# Mutating a minibinder against a haloacid dehalogenase

The target, a haloacid dehalogenase from Hyphomicrobiales: MTAAIHSIWLMPCSADGAILSDIAAGLSHRFGTPLFTPHLTMKGDSDLPLPTLEAEIAQAAAETAGFSEAVAEIETGEAYFRSFYARFAVTPALAKLKQQLDGQATDVFLPHVSLLYGPVAAEQKAEAAKETARALVGRTIRFDRLCVVTSGQDIPITQWRSVAAARLG

The starting binder, 87 residues long: SEALKIFKEARKLLRQALNAAADESPAFEKIVKQAVKKLKEVAKVRKAAADNEELRTLLERIRYMMELLAWDAREDPEFQELVKKLQ

A model of the two together, with the target as the first chain:
Amino acid sequence: MTAAIHSIWLMPCSADGAILSDIAAGLSHRFGTPLFTPHLTMKGDSDLPLPTLEAEIAQAAAETAGFSEAVAEIETGEAYFRSFYARFAVTPALAKLKQQLDGQATDVFLPHVSLLYGPVAAEQKAEAAKETARALVGRTIRFDRLCVVTSGQDIPITQWRSVAAARLG
Amino acid sequence: SEALKIFKEARKLLRQALNAAADESPAFEKIVKQAVKKLKEVAKVRKAAADNEELRTLLERIRYMMELLAWDAREDPEFQELVKKLQ
């Protein structure tokens, strides 16, 4: 590829990320789907130059202290990339970051951390969703980093990787 | 080149279709139809990838995205036929 596609992810702190990753690994094993790092996407699929995206996360991180958000619900869907996820309310902190990092976007912001991607029908996921909700709904997740990531629908999920990071202030 | 333009446009439409599915956009079916049209053009020019590494990489990415979109577009028989043809 002559031009890379990047995303900007808001990342759980290490401890909360480990909890989410353990759940994601269990789901990946259970359903035979690709494993990935749980994250909250702030800016999807961008062809902006990497230095531009690095500057954006550096500025946003300098202006934003780490913060915690409660998991509102575990939801499932039929789409490959919106399949099984922890949903958050659109809080002032999340809305501010979304506006700052992706302010030209006109779509509805649904803040979420996916735990499973792939071609799994809704009825197959129902019991797993109940189990996950018992573990996660109401739990607070601390977010402490922004990452620029080589990710996107045309990059195999197992090859997604962070290429720049900025710690929230 | 003409093939490069066609491949890049197909990748863009496939990405848009996957995003539209995830967002539950009412435009999903229209975007899939647009992708089908562009993928037919990909099929006509795909031989260009045999001796061009950039085009080969793009074609591999297109095939990968078509595999993912096959789940989201499972009720579109024209798209499903293209998945088979471009494998």

The site is mostly target loops: Glu78 to Arg82, Pro119 to Ala121 and Gln153 to Pro156, with Thr2 and Asp45 also taking part. It mixes acidic side chains with aromatic and other nonpolar ones. The binder meets it with helices 1 and 3 and the loop residue Arg74.

All structures and binding outcomes here are computed predictions, not measurements.

## Step 1: R15Y

With R15Y in place, the binder is predicted to bind far worse than the starting design. Its Arg15 lies against the target's Asp45, and the tyrosine variant has no reliable pose. Tyrosine may fit this spot poorly.

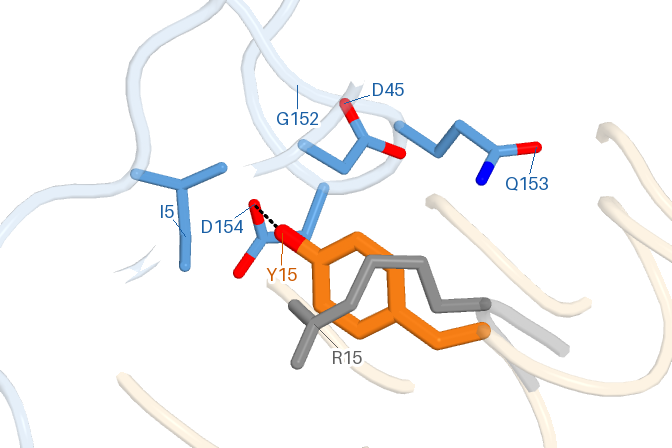
R15Y near the target's Asp45 and Asp154, with the old side chain gray, the new one orange and target residues blue. In every panel, a dashed line is a polar contact in that particular model; the discussion ignores those that don't recur across predictions.

## Step 2: R74L

Incorporating R74L is expected to reduce affinity sharply. The binder's Arg74 forms a salt bridge, a pairing of opposite charges, with the target's Glu78. Leucine cannot do this, which may be why the complex becomes uncertain.

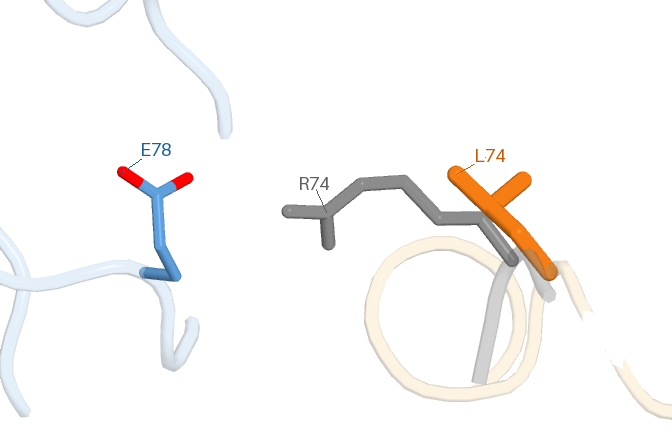
R74L beside the target's Glu78.

## Step 3: R11D

Once R11D is introduced, the design becomes a much weaker binder in the prediction, without a dependable pose. Its Arg11 packs against the target's Asp154 and pairs with its charge. Aspartate probably turns that attraction into repulsion.

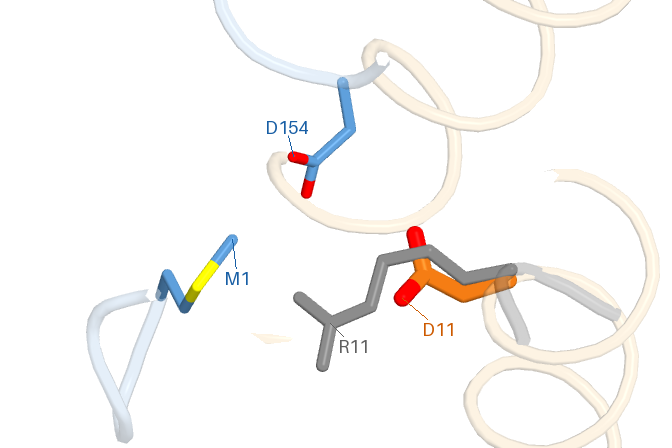
R11D overlaid on the earlier design's pose, near the target's Met1 and Asp154.

## Step 4: R61N

For R61N, predicted binding goes down steeply. The binder's Arg61 holds the target's Asp154 by a salt bridge and a backbone hydrogen bond. The variant cannot be placed with confidence; short, neutral asparagine presumably lacks the reach and charge to substitute.

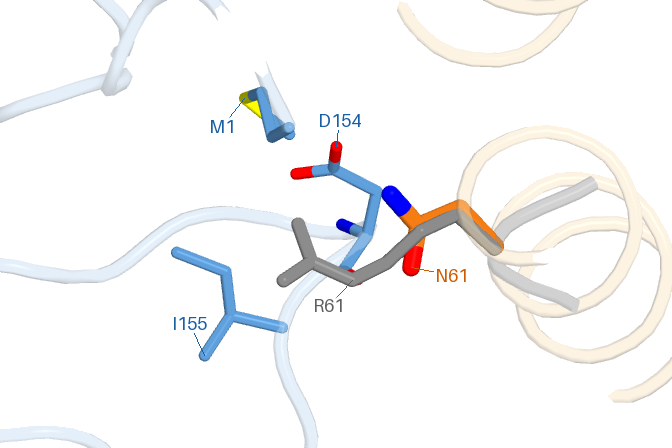
R61N overlaid on the earlier design's pose, near the target's Asp154 and Ile155.

## Step 5: A22H/R74H

With A22H/R74H, computed binding comes out far weaker than for the running best, and no clear pose emerges. Histidine may crowd the target's Phe81, where the binder's Ala22 rests, while a mostly neutral His74 is a poor partner for the target's Glu78. The two effects cannot be separated.

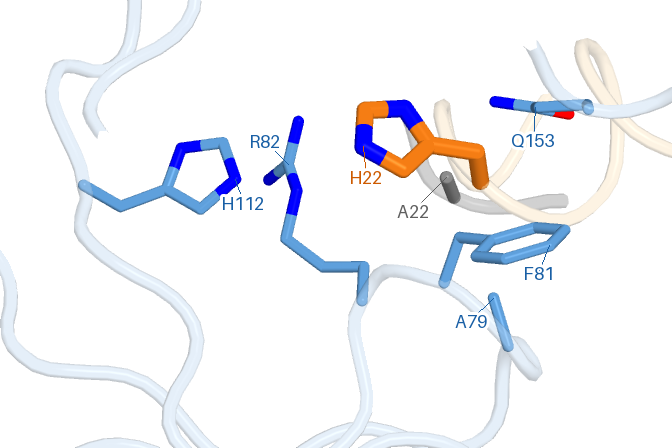
A22H near the target's Phe81, Arg82 and Gln153.

## Step 6: L18A

The binder carrying L18A is predicted to hold the target much less well. Its Leu18 packs against the target's Gln153, and trimming it to a methyl group likely removes useful surface. No trustworthy pose remains.

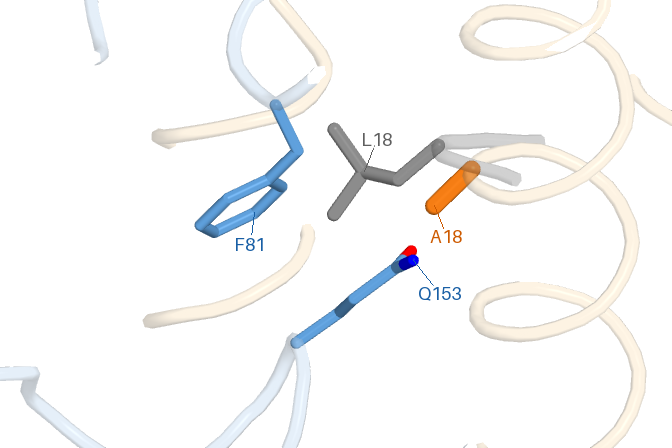
L18A beside the target's Phe81 and Gln153.

## Step 7: E54N/R74D

Adding E54N/R74D is expected to cut affinity heavily, and leaves the pose unresolved. The binder's Glu54 hydrogen-bonds to the target's Thr2, while Asp74 puts an acid where arginine paired with the target's Glu78. Repulsion there is plausible, but either mutation could contribute.

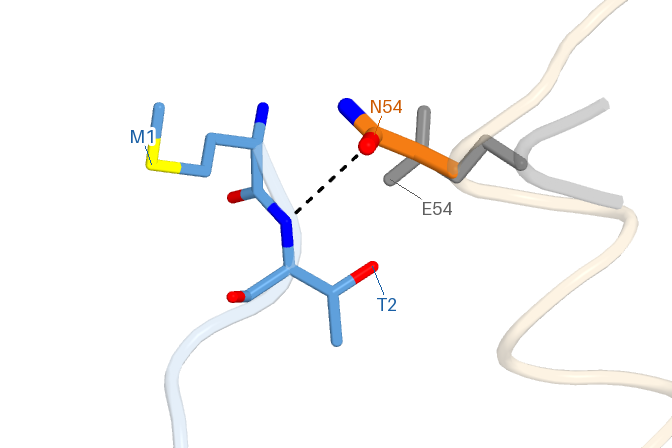
E54N near the target's Met1 and Thr2.

## Step 8: L18M

L18M makes the design a far weaker binder in the model, with no convincing placement on the target. Methionine is about as large as leucine but unbranched and more flexible, so packing against the target's Gln153 may depend on shape as well as size.

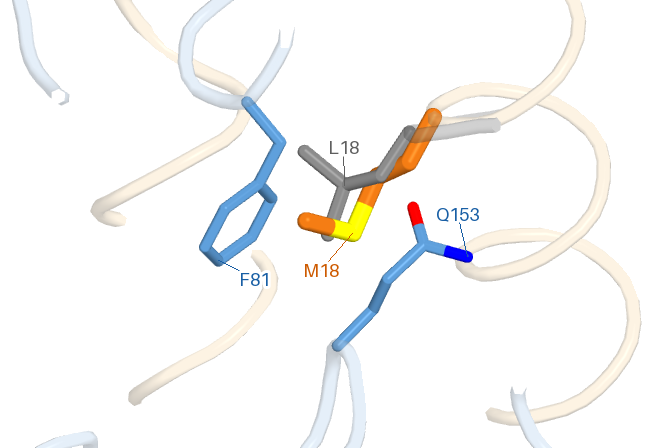
L18M beside the target's Phe81 and Gln153.

## Step 9: L82E

For L82E, predicted binding goes up. The binder's position 82 lies in helix 4, and neither leucine nor glutamate touches the target consistently, so the contacts do not explain the gain. L82E is carried forward into the running best.

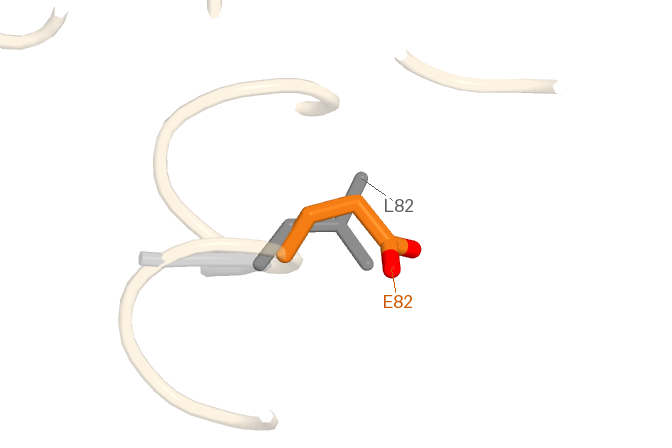
L82E on the binder, with no target residue close enough to draw.

## Step 10: R11K/Y64F

With R11K/Y64F, modelled binding comes out weaker than for the running best. The binder's Arg11 now only grazes the target's Asp154, whereas Lys11 packs against it and forms a salt bridge. Phe64 keeps tyrosine's packing on the target's Asp154, Ile155 and Pro156, but the binder's Leu18 loses a contact with the target's Phe81. That loss or the missing hydroxyl may matter, though neither mutation is isolated.

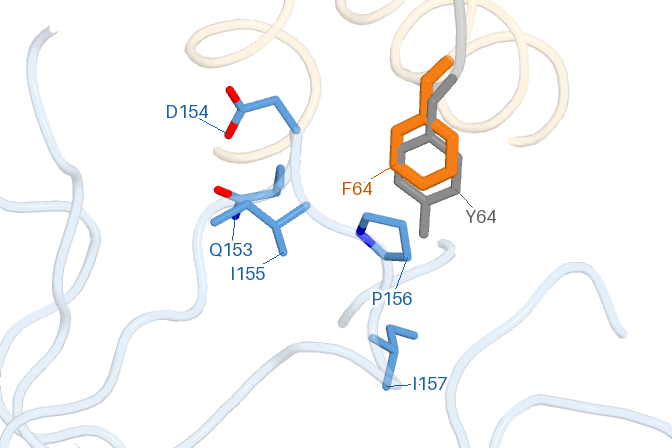
Y64F against the target's Asp154, Ile155 and Pro156.

## Step 11: A22D

With A22D in place, the binder is predicted to bind worse. Like alanine, aspartate touches the target's Phe81, and it adds packing on Arg82 and a hydrogen bond to Gln153. However, the binder's Leu18 and Met65 lose their respective contacts with the target's Phe81 and Gln153. The larger, charged side chain seems to disturb more than it adds.

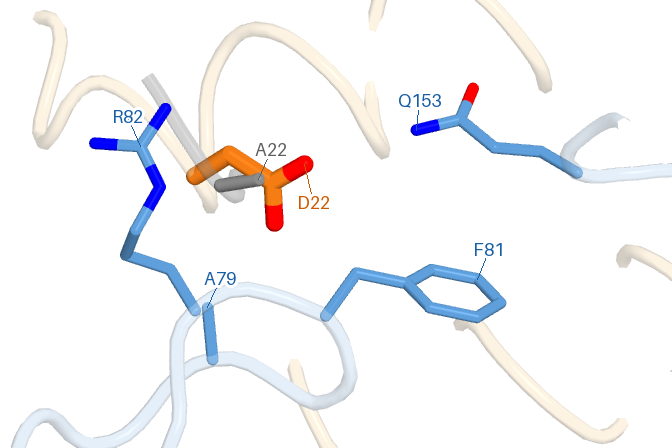
A22D among the target's Phe81, Arg82 and Gln153.

## Step 12: R11S

Incorporating R11S is expected to reduce affinity. Serine makes no lasting target contact, and a new hydrogen bond from the binder's Glu54 to the target's Met1 backbone does not compensate. Although Arg11 only brushes the target's Asp154, its positive charge may still help from a distance.

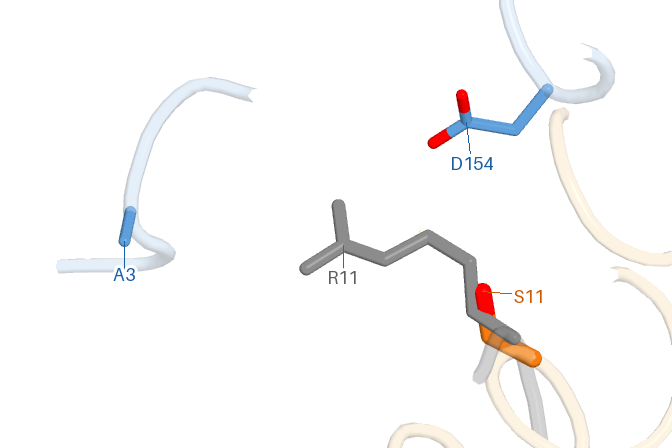
R11S near the target's Ala3 and Asp154.

## Step 13: W71M

Once W71M is introduced, the design becomes a much weaker predicted binder, with no credible pose. Its Trp71 spans the target's Tyr80, Pro119, Val120 and Ala121 and hydrogen-bonds to the Glu78 backbone. Methionine offers neither the broad ring nor its NH donor, and both probably count.

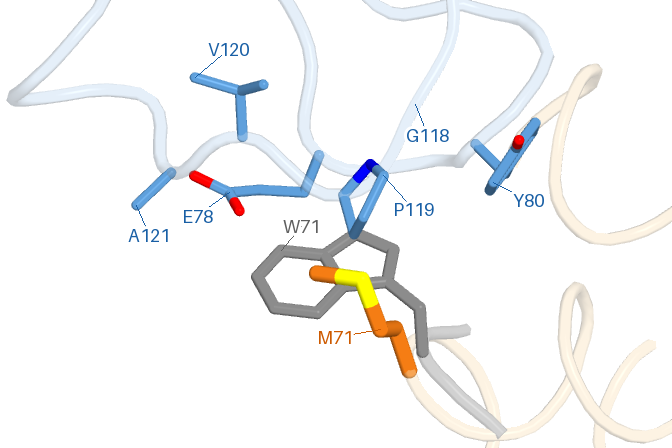
W71M overlaid on the earlier design's pose, near the target's Glu78, Tyr80 and Pro119 to Ala121.

## Step 14: L18F

For L18F, computed binding rises. Phenylalanine packs on the target's Phe81 and Gln153, as leucine does in the running best. The binder's Ala22 also gains contact with the target's Arg82, and its Glu54 hydrogen-bonds to the target's Thr2 backbone. A broad, rigid ring plausibly fills this space better than leucine, alanine or methionine. L18F joins L82E in the running best.

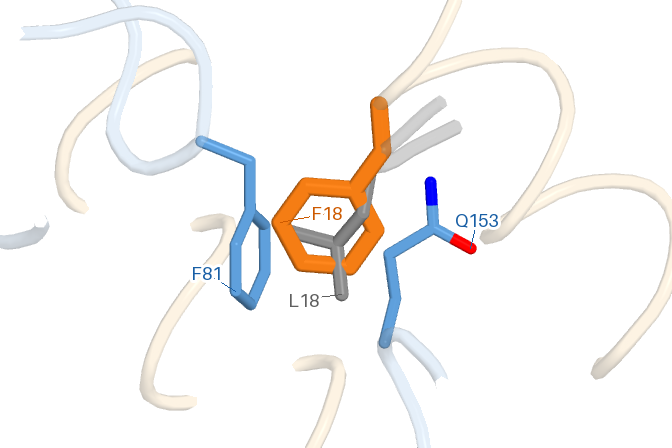
L18F against the target's Phe81 and Gln153.

## Step 15: R74W

With R74W, predicted binding comes out far weaker than for the running best. The salt bridge to the target's Glu78 disappears, and tryptophan finds no stable contact to replace it. Bulk is apparently no substitute for charge here.

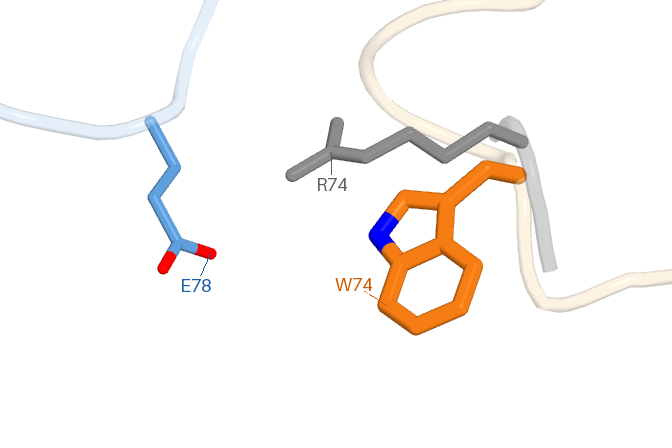
R74W beside the target's Glu78.

## Step 16: R74N

The binder carrying R74N is predicted to bind far worse. Asparagine gives up the bridge to the target's Glu78 without forming a lasting contact. The binder's Arg15 also loses its packing on the target's Ile5 and its salt bridges to Asp45 and Asp154, suggesting that Arg74 steadies the wider interface.

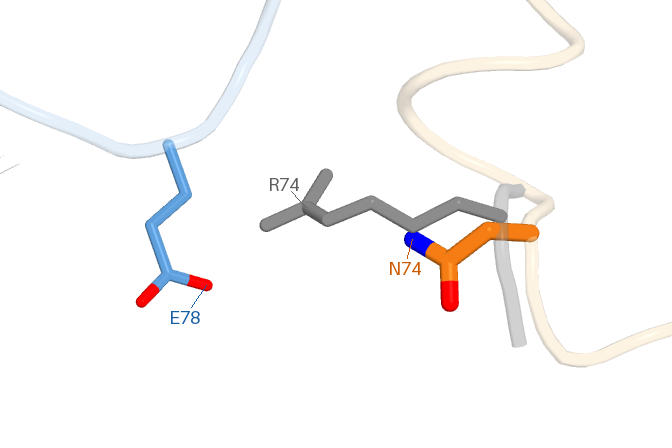
R74N beside the target's Glu78.

## Step 17: R15W

Incorporating R15W is expected to leave affinity about unchanged. Tryptophan keeps arginine's packing on the target's Ile5 and Asp45, and trades salt bridges with Asp45 and Asp154 for hydrogen bonds to Asp45 and Gln153. The binder's Glu54 loses its bond to the target's Thr2 backbone. Charge thus seems dispensable at position 15 if the replacement fits; tyrosine, tried in the starting design, perhaps did not. The running best keeps Arg15.

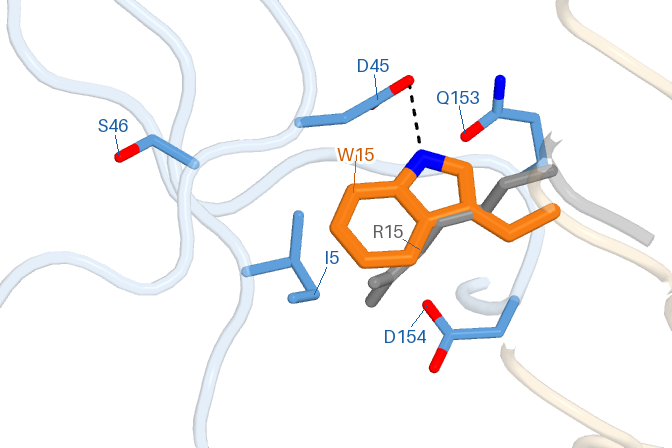
R15W among the target's Ile5, Asp45, Gln153 and Asp154.

## Step 18: R11K/R61K

Once R11K/R61K is introduced, the design becomes a tighter binder in the prediction. Lys11 preserves the salt bridge to the target's Asp154, and Lys61 adds one where Arg61, in the running best, only packs. The binder's Arg15 loses its contacts with the target's Ile5 and Asp154, and Glu54 loses its bond to the target's Thr2 backbone. The lysines may simply sit better around Asp154, but neither can be credited alone. Both are kept.

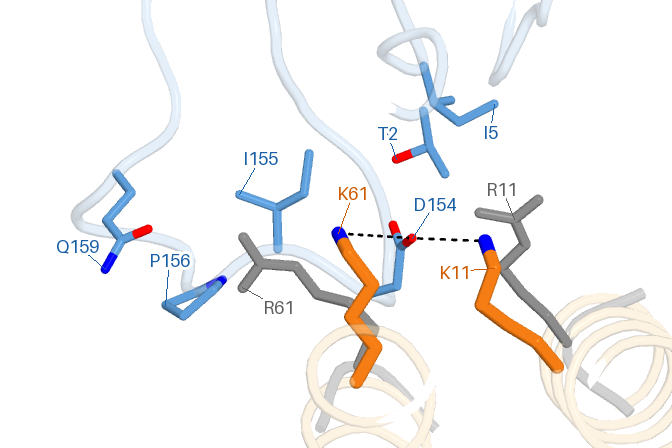
R11K/R61K near the target's Asp154, Ile155 and Pro156.

## The final design

The best design overall carries R11K/L18F/R61K/L82E. It is predicted to bind far better than the start, and its interface is modelled with confidence.

Its sequence: SEALKIFKEAKKLLRQAFNAAADESPAFEKIVKQAVKKLKEVAKVRKAAADNEELRTLLEKIRYMMELLAWDAREDPEFQEEVKKLQ

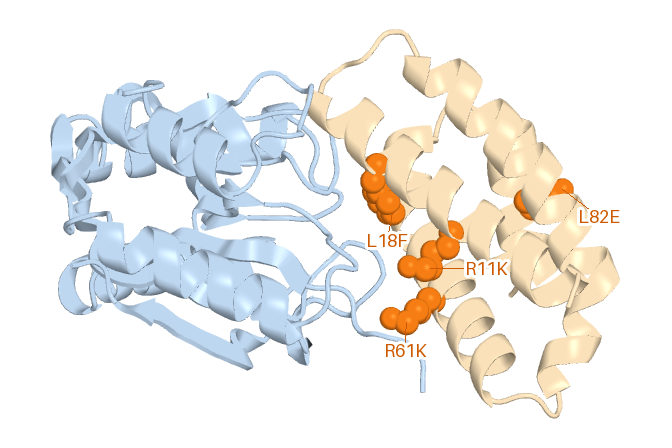
The final complex, with the target pale blue, the binder pale orange and the side chains that differ from the start as orange spheres.

## What this target wants from a binder

The predictions favor positive charges facing the target's acids: arginine at binder position 74 for Glu78, and lysines at 11 and 61 for Asp154. Binder position 15, facing Asp45, accepts arginine or tryptophan.

They also favor aromatic packing, with the binder's Phe18 against the target's Phe81 and Gln153, and its Trp71 across Tyr80 and Pro119 to Ala121. The neighboring binder position 22 seems best left as alanine. The binder's Tyr64, Met65, Leu68 and Asp72 fill out the interface, though none is changed on its own. Glutamate at binder position 82 is favored for reasons the contacts do not reveal.

The changes to avoid, by these predictions, are removing the positive charge at binder positions 11, 61 or 74, placing tyrosine at 15 or aspartate at 22, and using alanine or methionine at 18 or methionine at 71.